A phenylalanine, set on a helix between a glutamate and a small hydrophobic patch, marked the site on the target, a DUF1476 domain-containing protein from Alphaproteobacteria. Structures and outcomes here were computed rather than measured, with each change in binding read from how a structure prediction model scored the variant's interface.

Target sequence: MSTFDNRERAEENRFAHDQELAFKARVKRARLLAAWAGPQIGRADIAAYGDELIDADMKQPGDEDIIAQLLADFAAANVETSRHVIEVQLQRLGEEAKAAVLAQG

Starting minibinder, 75 residues: NKDESGEKIREFYKIALIILEEATEKFGPKNPRLQQLIRIAESMLESADDEEDYSEIRILIRQLERVIREAKKKQ

Co-folded model of the target and the binder:
């Protein structure tokens, strides 16, 4: 196997690993969002709420579905929030999720 | 017994992924994301050893099923 073949295979493996890490990070972000939002809106089962947010987040690319879900859930609970507050948490908890997944390998 | 239960769970997901891969083969060149998602799920199953790992695989399988449904509607 040539030096070029080894480098190309290593790059392909890194790309596949990066995709797995990105998927895991989005799942963990949704679970962290549930842990942040759930107590505020009276959701006793945080794991179940996390599953609801994951399902919303996986409907299509981007963050619009999970933002919409969180806005609706806060409104239904009569708890004030805003798109901006939710976006700040998405950014913060997204970075926390990425760090956690990378630390796990 | 726990080893037997874990082996049965792993076997269940292996079969589920085979069925999903067969369902996606006709979309392969036109929808490379389906093939990528299957490869990610297979990789995660190979290393899975606890309920959190299997919960992530279930999420990915659900996503695969959704993408397959959408791809069929466009045909």
């Amino acid at each position: 196997m040539s030096t070029f073949d080894n480098r190309e295979r290593a790059e392909e493996n890194r790309f596949a690993h990066d995709q797995e890490l990105a998927f895991k990070a989005r799942v963990k972000r949704a679970r962290l969002l549930a842990a942040w939002a759930g107590p505020q809106i009276g959701r006793a089962d945080i794991a179940a709420y996390g599953d609801e947010l994951i399902d919303a987040d996986m409907k299509q690319p981007g963050d619009e579905d999970i933002i919409a879900q969180l806005l609706a859930d806060f409104a239904a609970a009569n708890v004030e929030t805003s798109r901006h507050v939710i976006e700040v948490q998405l950014q913060r908890l997204g970075e926390e999720a990425k760090a956690a997944v990378l630390a796990q390998g | 017994n726990k080893d037997e239960s874990g082996e049965k769970i792993r076997e269940f997901y292996k079969i589920a992924l085979i069925i999903l891969e067969e369902a996606t083969e006709k979309f392969g060149p036109k929808n490379p994301r389906l093939q990528q998602l299957i490869r990610i799920a297979e990789s995660m199953l190979e290393s899975a050893d606890d309920e959190e790992d299997y919960s992530e695989i279930r999420i990915l399988i659900r996503q695969l099923e959704r993408v397959i449904r959408e791809a069929k509607k466009k045909q």

That phenylalanine was the target's Phe23. The binder covered it with Met44 from helix 2 and Ile59 and Leu60 from helix 3, while its Ile40 lay against target Gln19 and Glu20. Substitutions below are all in the binder, and each variant was compared with the working design, the best so far.

The variant p.Gln36Ile left predicted binding about the same. In helix 2, the glutamine had only grazed target Phe15 and Gln19, whereas isoleucine rested against both. The added hydrophobic contact brought no clear benefit and was not kept.

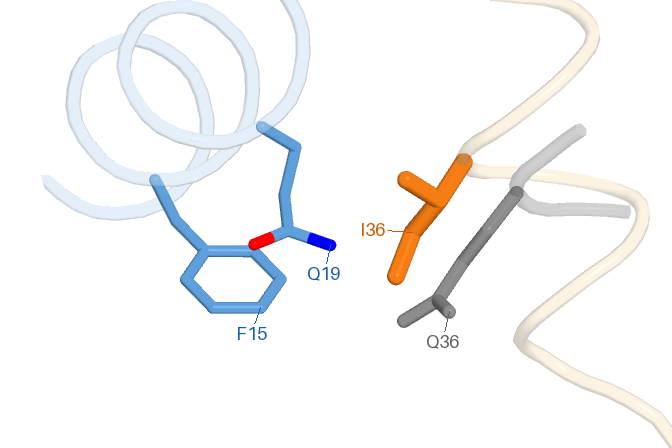
The p.Gln36Ile substitution beside target Phe15 and Gln19, with the old side chain gray, the new one orange and target residues blue. Each close-up shows one of several predicted models, with close polar atoms joined by dashes; the discussion ignores those that don't recur across predictions.

Together, p.Arg33Tyr, p.Ile40Ala and p.Glu56Asp were inferior by the score. The model could not place this variant reliably. Binder Arg33 and Glu56 had made only glancing contacts, so trimming the well-packed Ile40 was a plausible cause, though the substitutions could not be separated.

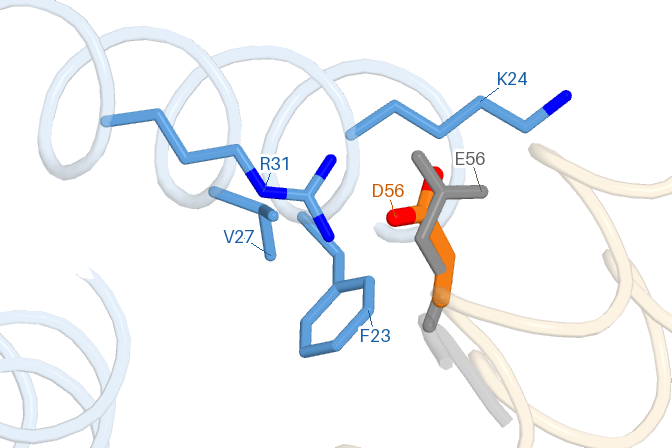
The p.Glu56Asp substitution with target Phe23, Lys24, Val27 and Arg31.

The combination of p.Ser47Arg, p.Leu60Phe and p.Arg62Lys was predicted to improve binding. Serine in helix 2 had made no lasting contact, but the longer, positive arginine lay against target His17 and formed a salt bridge with Glu20. In helix 3, Phe60 kept the leucine's contact with target Phe23, and Lys62 kept the salt bridge to target Asp55. Binder Arg39 also settled against target Ala16 and Gln19. The new charge pair may have helped most, but all three substitutions entered the working design together.

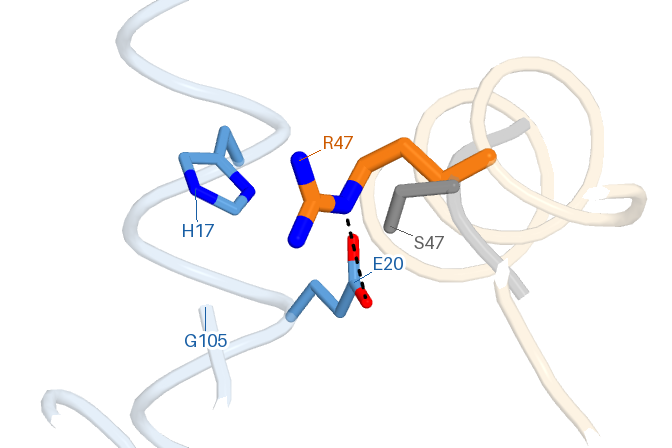
The p.Ser47Arg substitution with target His17, Glu20 and Gly105, the old binder laid onto the new pose.

On its own, p.Arg33Tyr was predicted to impair binding severely. This helix 2 arginine had been hydrogen-bonded to the backbone of target Met58, and the tyrosine variant had no dependable placement. A rigid ring probably could not reproduce the reach and hydrogen bonding of arginine.

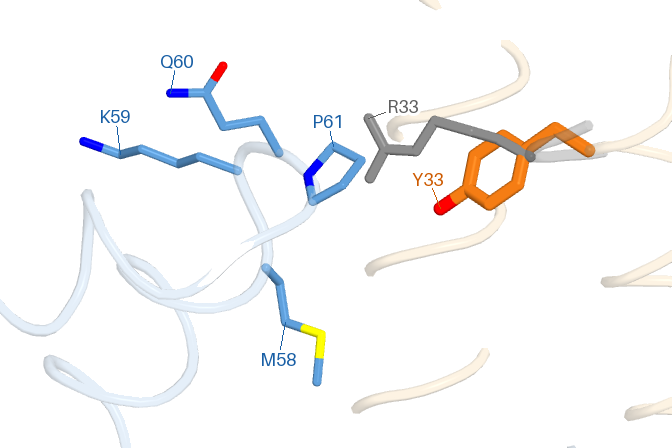
The p.Arg33Tyr substitution near target Met58, Lys59, Gln60 and Pro61.

With p.Ser55Arg, the design was far inferior by the score. The small serine in helix 3 had hydrogen-bonded to target Arg31. The new complex was too uncertain to read, but a bulky positive side chain facing that arginine would be expected to repel it.

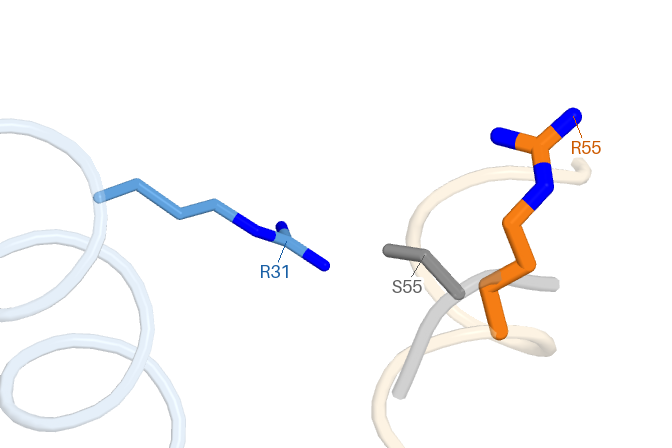
The p.Ser55Arg substitution near target Arg31, the variant laid onto the earlier design's pose.

A variant carrying p.Arg39Ala, p.Glu46Arg and p.Glu56Asp was superior by the score. Ala39 in helix 2 still fitted against target Phe15, Ala16 and Gln19, suggesting that a long side chain was unnecessary there. Further along that helix, Glu46 had lacked a steady partner, while Arg46 lay against target Asn13 and hydrogen-bonded to its side chain and backbone. Asp56 in helix 3 preserved the glutamate's contacts with target Phe23 and Lys24. Binder Arg47 now also leaned on target Glu20, though close to the positive Lys24. All three substitutions were carried forward, their separate contributions unresolved.

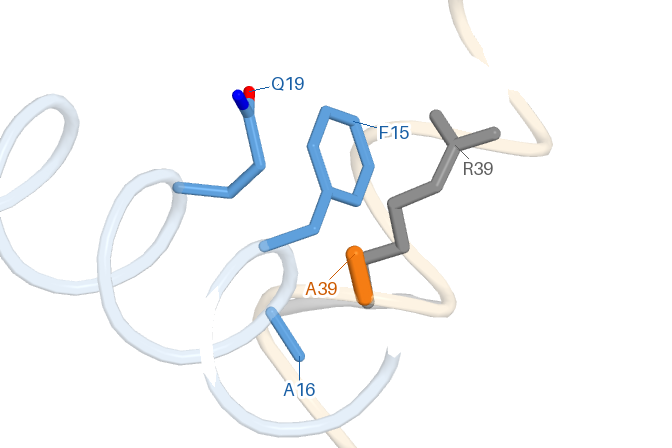
The p.Arg39Ala substitution with target Phe15, Ala16 and Gln19.

Combining p.Glu7Ala, p.Arg33Tyr and p.Gln63Ala greatly impaired predicted binding. Binder Glu7, in helix 1, had no stable contact, Arg33 had skimmed target Met58, Lys59 and Gln60, and Gln63 in helix 3 had rested on Met58. No reliable complex emerged. The tyrosine had been costly alone, and shortening Gln63 may have further uncovered the methionine.

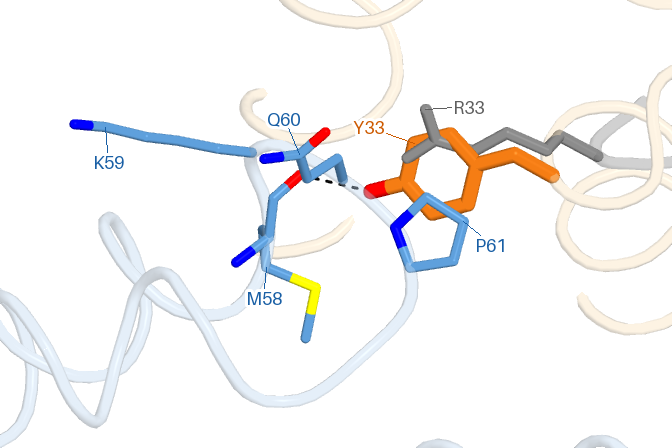
The p.Arg33Tyr substitution with target residues Met58 through Pro61.

The set p.Met44Ser, p.Arg47Asn and p.Glu65Lys was markedly inferior by the score, and its position on the target was uncertain. Binder Met44 had spanned target Glu20, Phe23 and Lys24, a surface that a small polar serine could hardly cover. Asparagine lacked the charge for Arg47's salt bridge to target Glu20. Either loss seemed a likelier cause than the change at Glu65, a helix 3 residue without a steady partner.

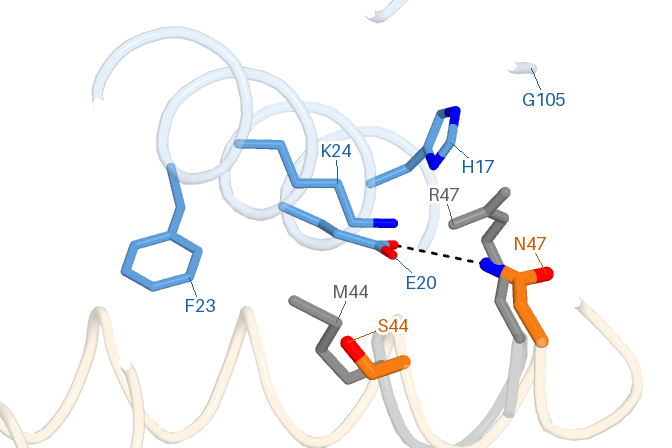
The p.Arg47Asn and p.Met44Ser substitutions with target His17, Glu20, Phe23 and Lys24.

Predicted binding fell sharply with p.Arg33Tyr, p.Ile40Ser and p.Arg47Gln. Besides bringing in the tyrosine, this variant removed the isoleucine that lay across target Gln19, Glu20 and Phe23 and the positive charge paired with Glu20. The model found no convincing arrangement, and no single substitution could be blamed.

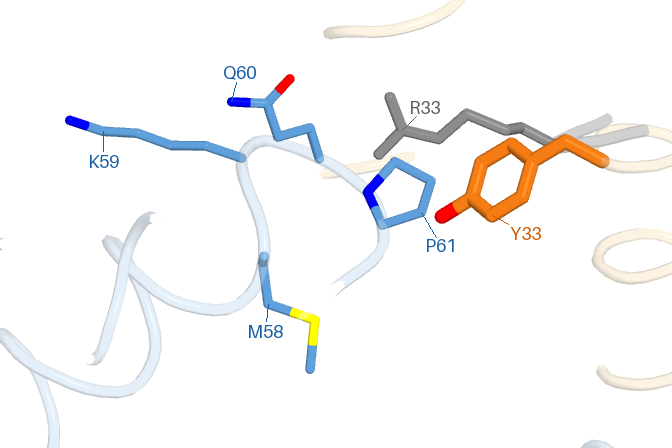
The p.Arg33Tyr substitution near target Met58 through Pro61, the variant laid onto the earlier design's pose.

The single substitution p.Glu51Gln was far superior by the score. In the loop between binder helices 2 and 3, the glutamate had formed a salt bridge with target Lys24 but sat close to the equally negative Glu20. Glutamine, similar in size but neutral, both donates and accepts hydrogen bonds, and it bonded to both residues. Relief of the repulsion probably outweighed the lost salt bridge. Binder Arg47 also gained a hydrogen bond to target His17 and stopped leaning on Glu20, while keeping its salt bridge. This became the working design.

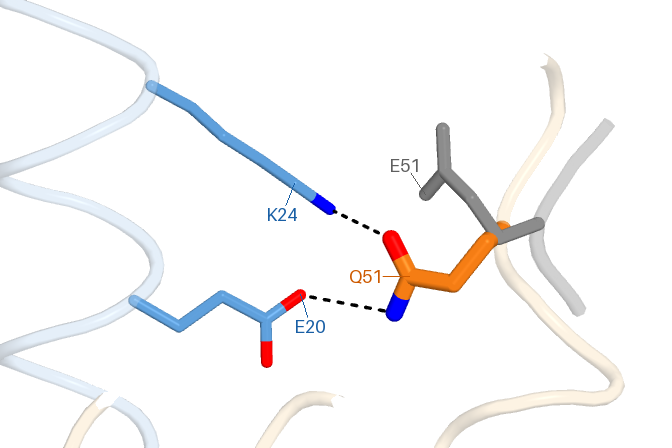
The p.Glu51Gln substitution with target Glu20 and Lys24.

Introducing p.Gln35Val, p.Gln36Lys and p.Ser55Arg was predicted to impair binding greatly. Binder position 35 had no steady contact either way. Lys36 traded the glutamine's hydrogen bond with target Gln19 for contact with Phe15, and Arg55 put a positive charge near target Arg31, which the serine had by now only brushed. New salt bridges joined binder Glu52 and Asp56 to target Arg31, and binder Asp53 to target Lys24, but Ala39 lost its packing. The binder seemed to have shifted, with no net benefit from the added charge pairs.

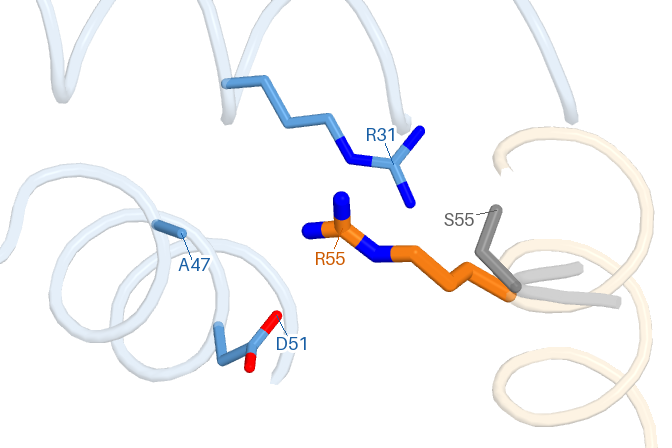
The p.Ser55Arg substitution with target Arg31, Ala47 and Asp51.

The variant with p.Arg33Tyr, p.Ile40Ala and p.Ser55Arg was much inferior by the score. It could not be placed with any certainty. It gave up the arginine that bonded to the target's Met58 backbone, cut back the packing near Phe23 and set like charges together at target Arg31, any of which might have contributed.

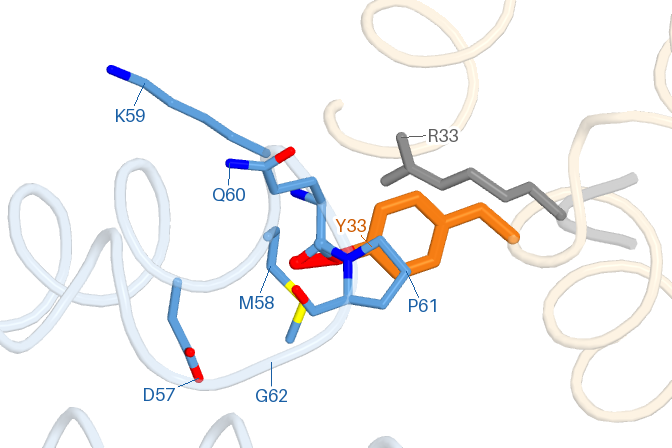
The p.Arg33Tyr substitution with target residues Asp57 through Gly62.

Taken together, p.Glu21Lys, p.Ser55Glu and p.Ala71Leu were about level with the working design by the score. Binder positions 21 and 71, in helices 1 and 3, had no regular target contact before or after. Glu55 formed a salt bridge with target Arg31, while binder Arg66 lost contact with target Met58. A negative charge thus appeared tolerated where a positive one had been costly, but the variant was not adopted.

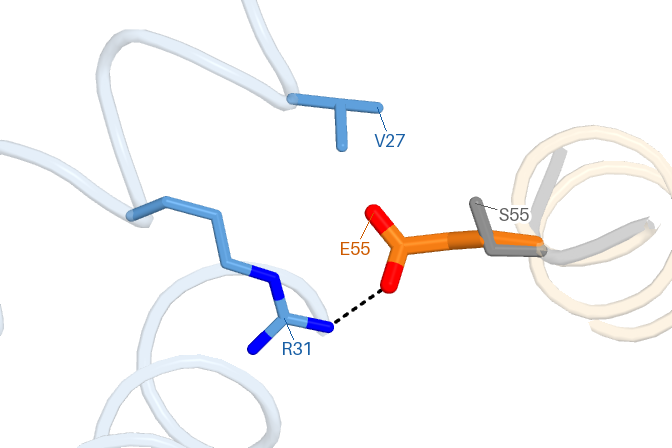
The p.Ser55Glu substitution with target Val27 and Arg31.

A large drop in predicted binding followed p.Asp56Val, p.Ile59Trp and p.Lys62Asn, all in helix 3. Binder Ile59 had fitted against target Phe23, Val27 and Ile54, where tryptophan may have been too large. Valine replaced the acidic residue beside target Lys24, and asparagine could not keep the salt bridge to target Asp55. Without a trustworthy complex, these explanations remained tentative.

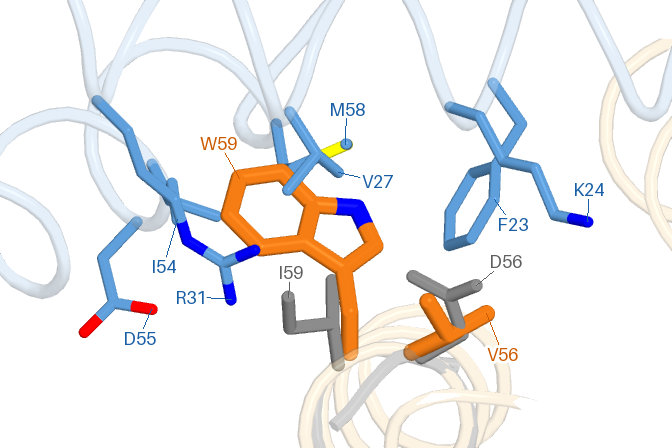
The p.Ile59Trp and p.Asp56Val substitutions with target Phe23, Lys24, Val27 and Ile54, the variant laid onto the earlier design's pose.

Tested alone in the current working design, p.Arg33Tyr was inferior by the score. This time a complex was modelled, in which tyrosine lay against target Pro61 and the hydrogen bond to the Met58 backbone was gone. Ring packing apparently did not repay that loss.

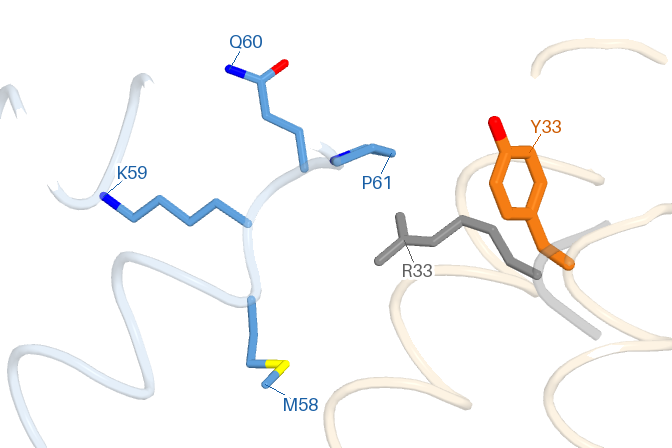
The p.Arg33Tyr substitution beside target Met58, Lys59, Gln60 and Pro61.

The substitutions p.Glu52Gln, p.Arg58Asp and p.Lys62Glu were predicted to impair binding heavily. Binder Glu52, in the loop, had touched target Gln104. In helix 3, Arg58 had paired with target Asp51 despite the nearby Arg31, and Lys62 with target Asp55. Reversing both charges would set acid against acid, a likely reason that no secure placement was found.

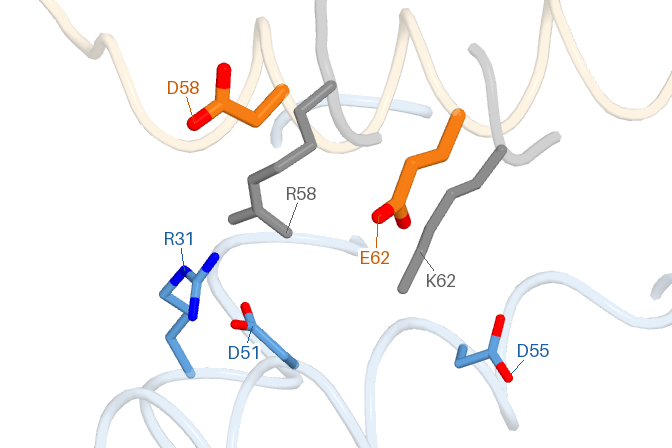
The p.Lys62Glu and p.Arg58Asp substitutions with target Arg31, Asp51 and Asp55.

By itself, p.Ile40Ala was far inferior by the score. Isoleucine had covered target Gln19, Glu20 and Phe23, whereas alanine reached only Gln19. Binder Gln36 lost its hydrogen bond to Gln19, Arg46 its bond to the target's Asn13 backbone, and Asp56 its contact with target Lys24. New contacts with target Pro61, Gln19 and Arg31 did not compensate, suggesting that the isoleucine's bulk helped seat the whole interface.

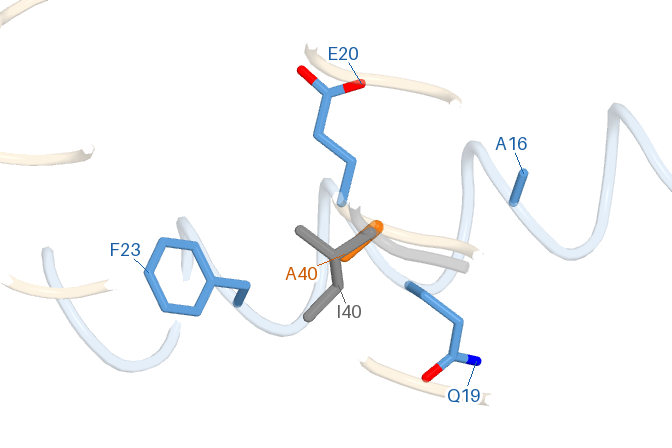
The p.Ile40Ala substitution with target Ala16, Gln19, Glu20 and Phe23.

The best design carried p.Arg39Ala, p.Glu46Arg, p.Ser47Arg, p.Glu51Gln, p.Glu56Asp, p.Leu60Phe and p.Arg62Lys. It was far superior to the start by the score, and its interface was predicted with confidence.

Final sequence: NKDESGEKIREFYKIALIILEEATEKFGPKNPRLQQLIAIAESMLRRADDQEDYSDIRIFIKQLERVIREAKKKQ

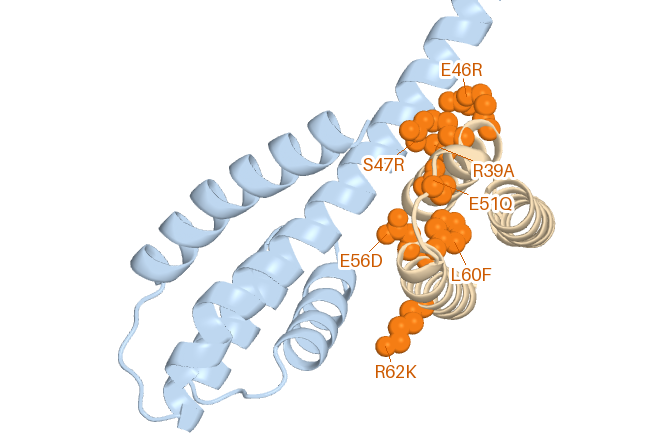
The whole final complex, with the target pale blue, the binder pale orange and side chains that differ from the start as orange spheres.

The predictions favored a hydrophobic center around target Phe23, made of binder Ile40, Met44 and Ile59, with the evidence most direct for Ile40. Around it they favored polar side chains matched to their neighbors: above all a neutral glutamine at binder position 51 between target Glu20 and Lys24, and arginine at 33 near the target's Met58 backbone. Variants with several substitutions also supported arginines at binder positions 46 and 47 for target Asn13, His17 and Glu20, and positive residues at 58 and 62 opposite target Asp51 and Asp55. Alanine sufficed at binder position 39. The predictions weighed against shrinking Ile40, tyrosine at 33, an acid at 51 and arginine at 55 facing target Arg31, and less certainly against shrinking Met44 or enlarging Ile59.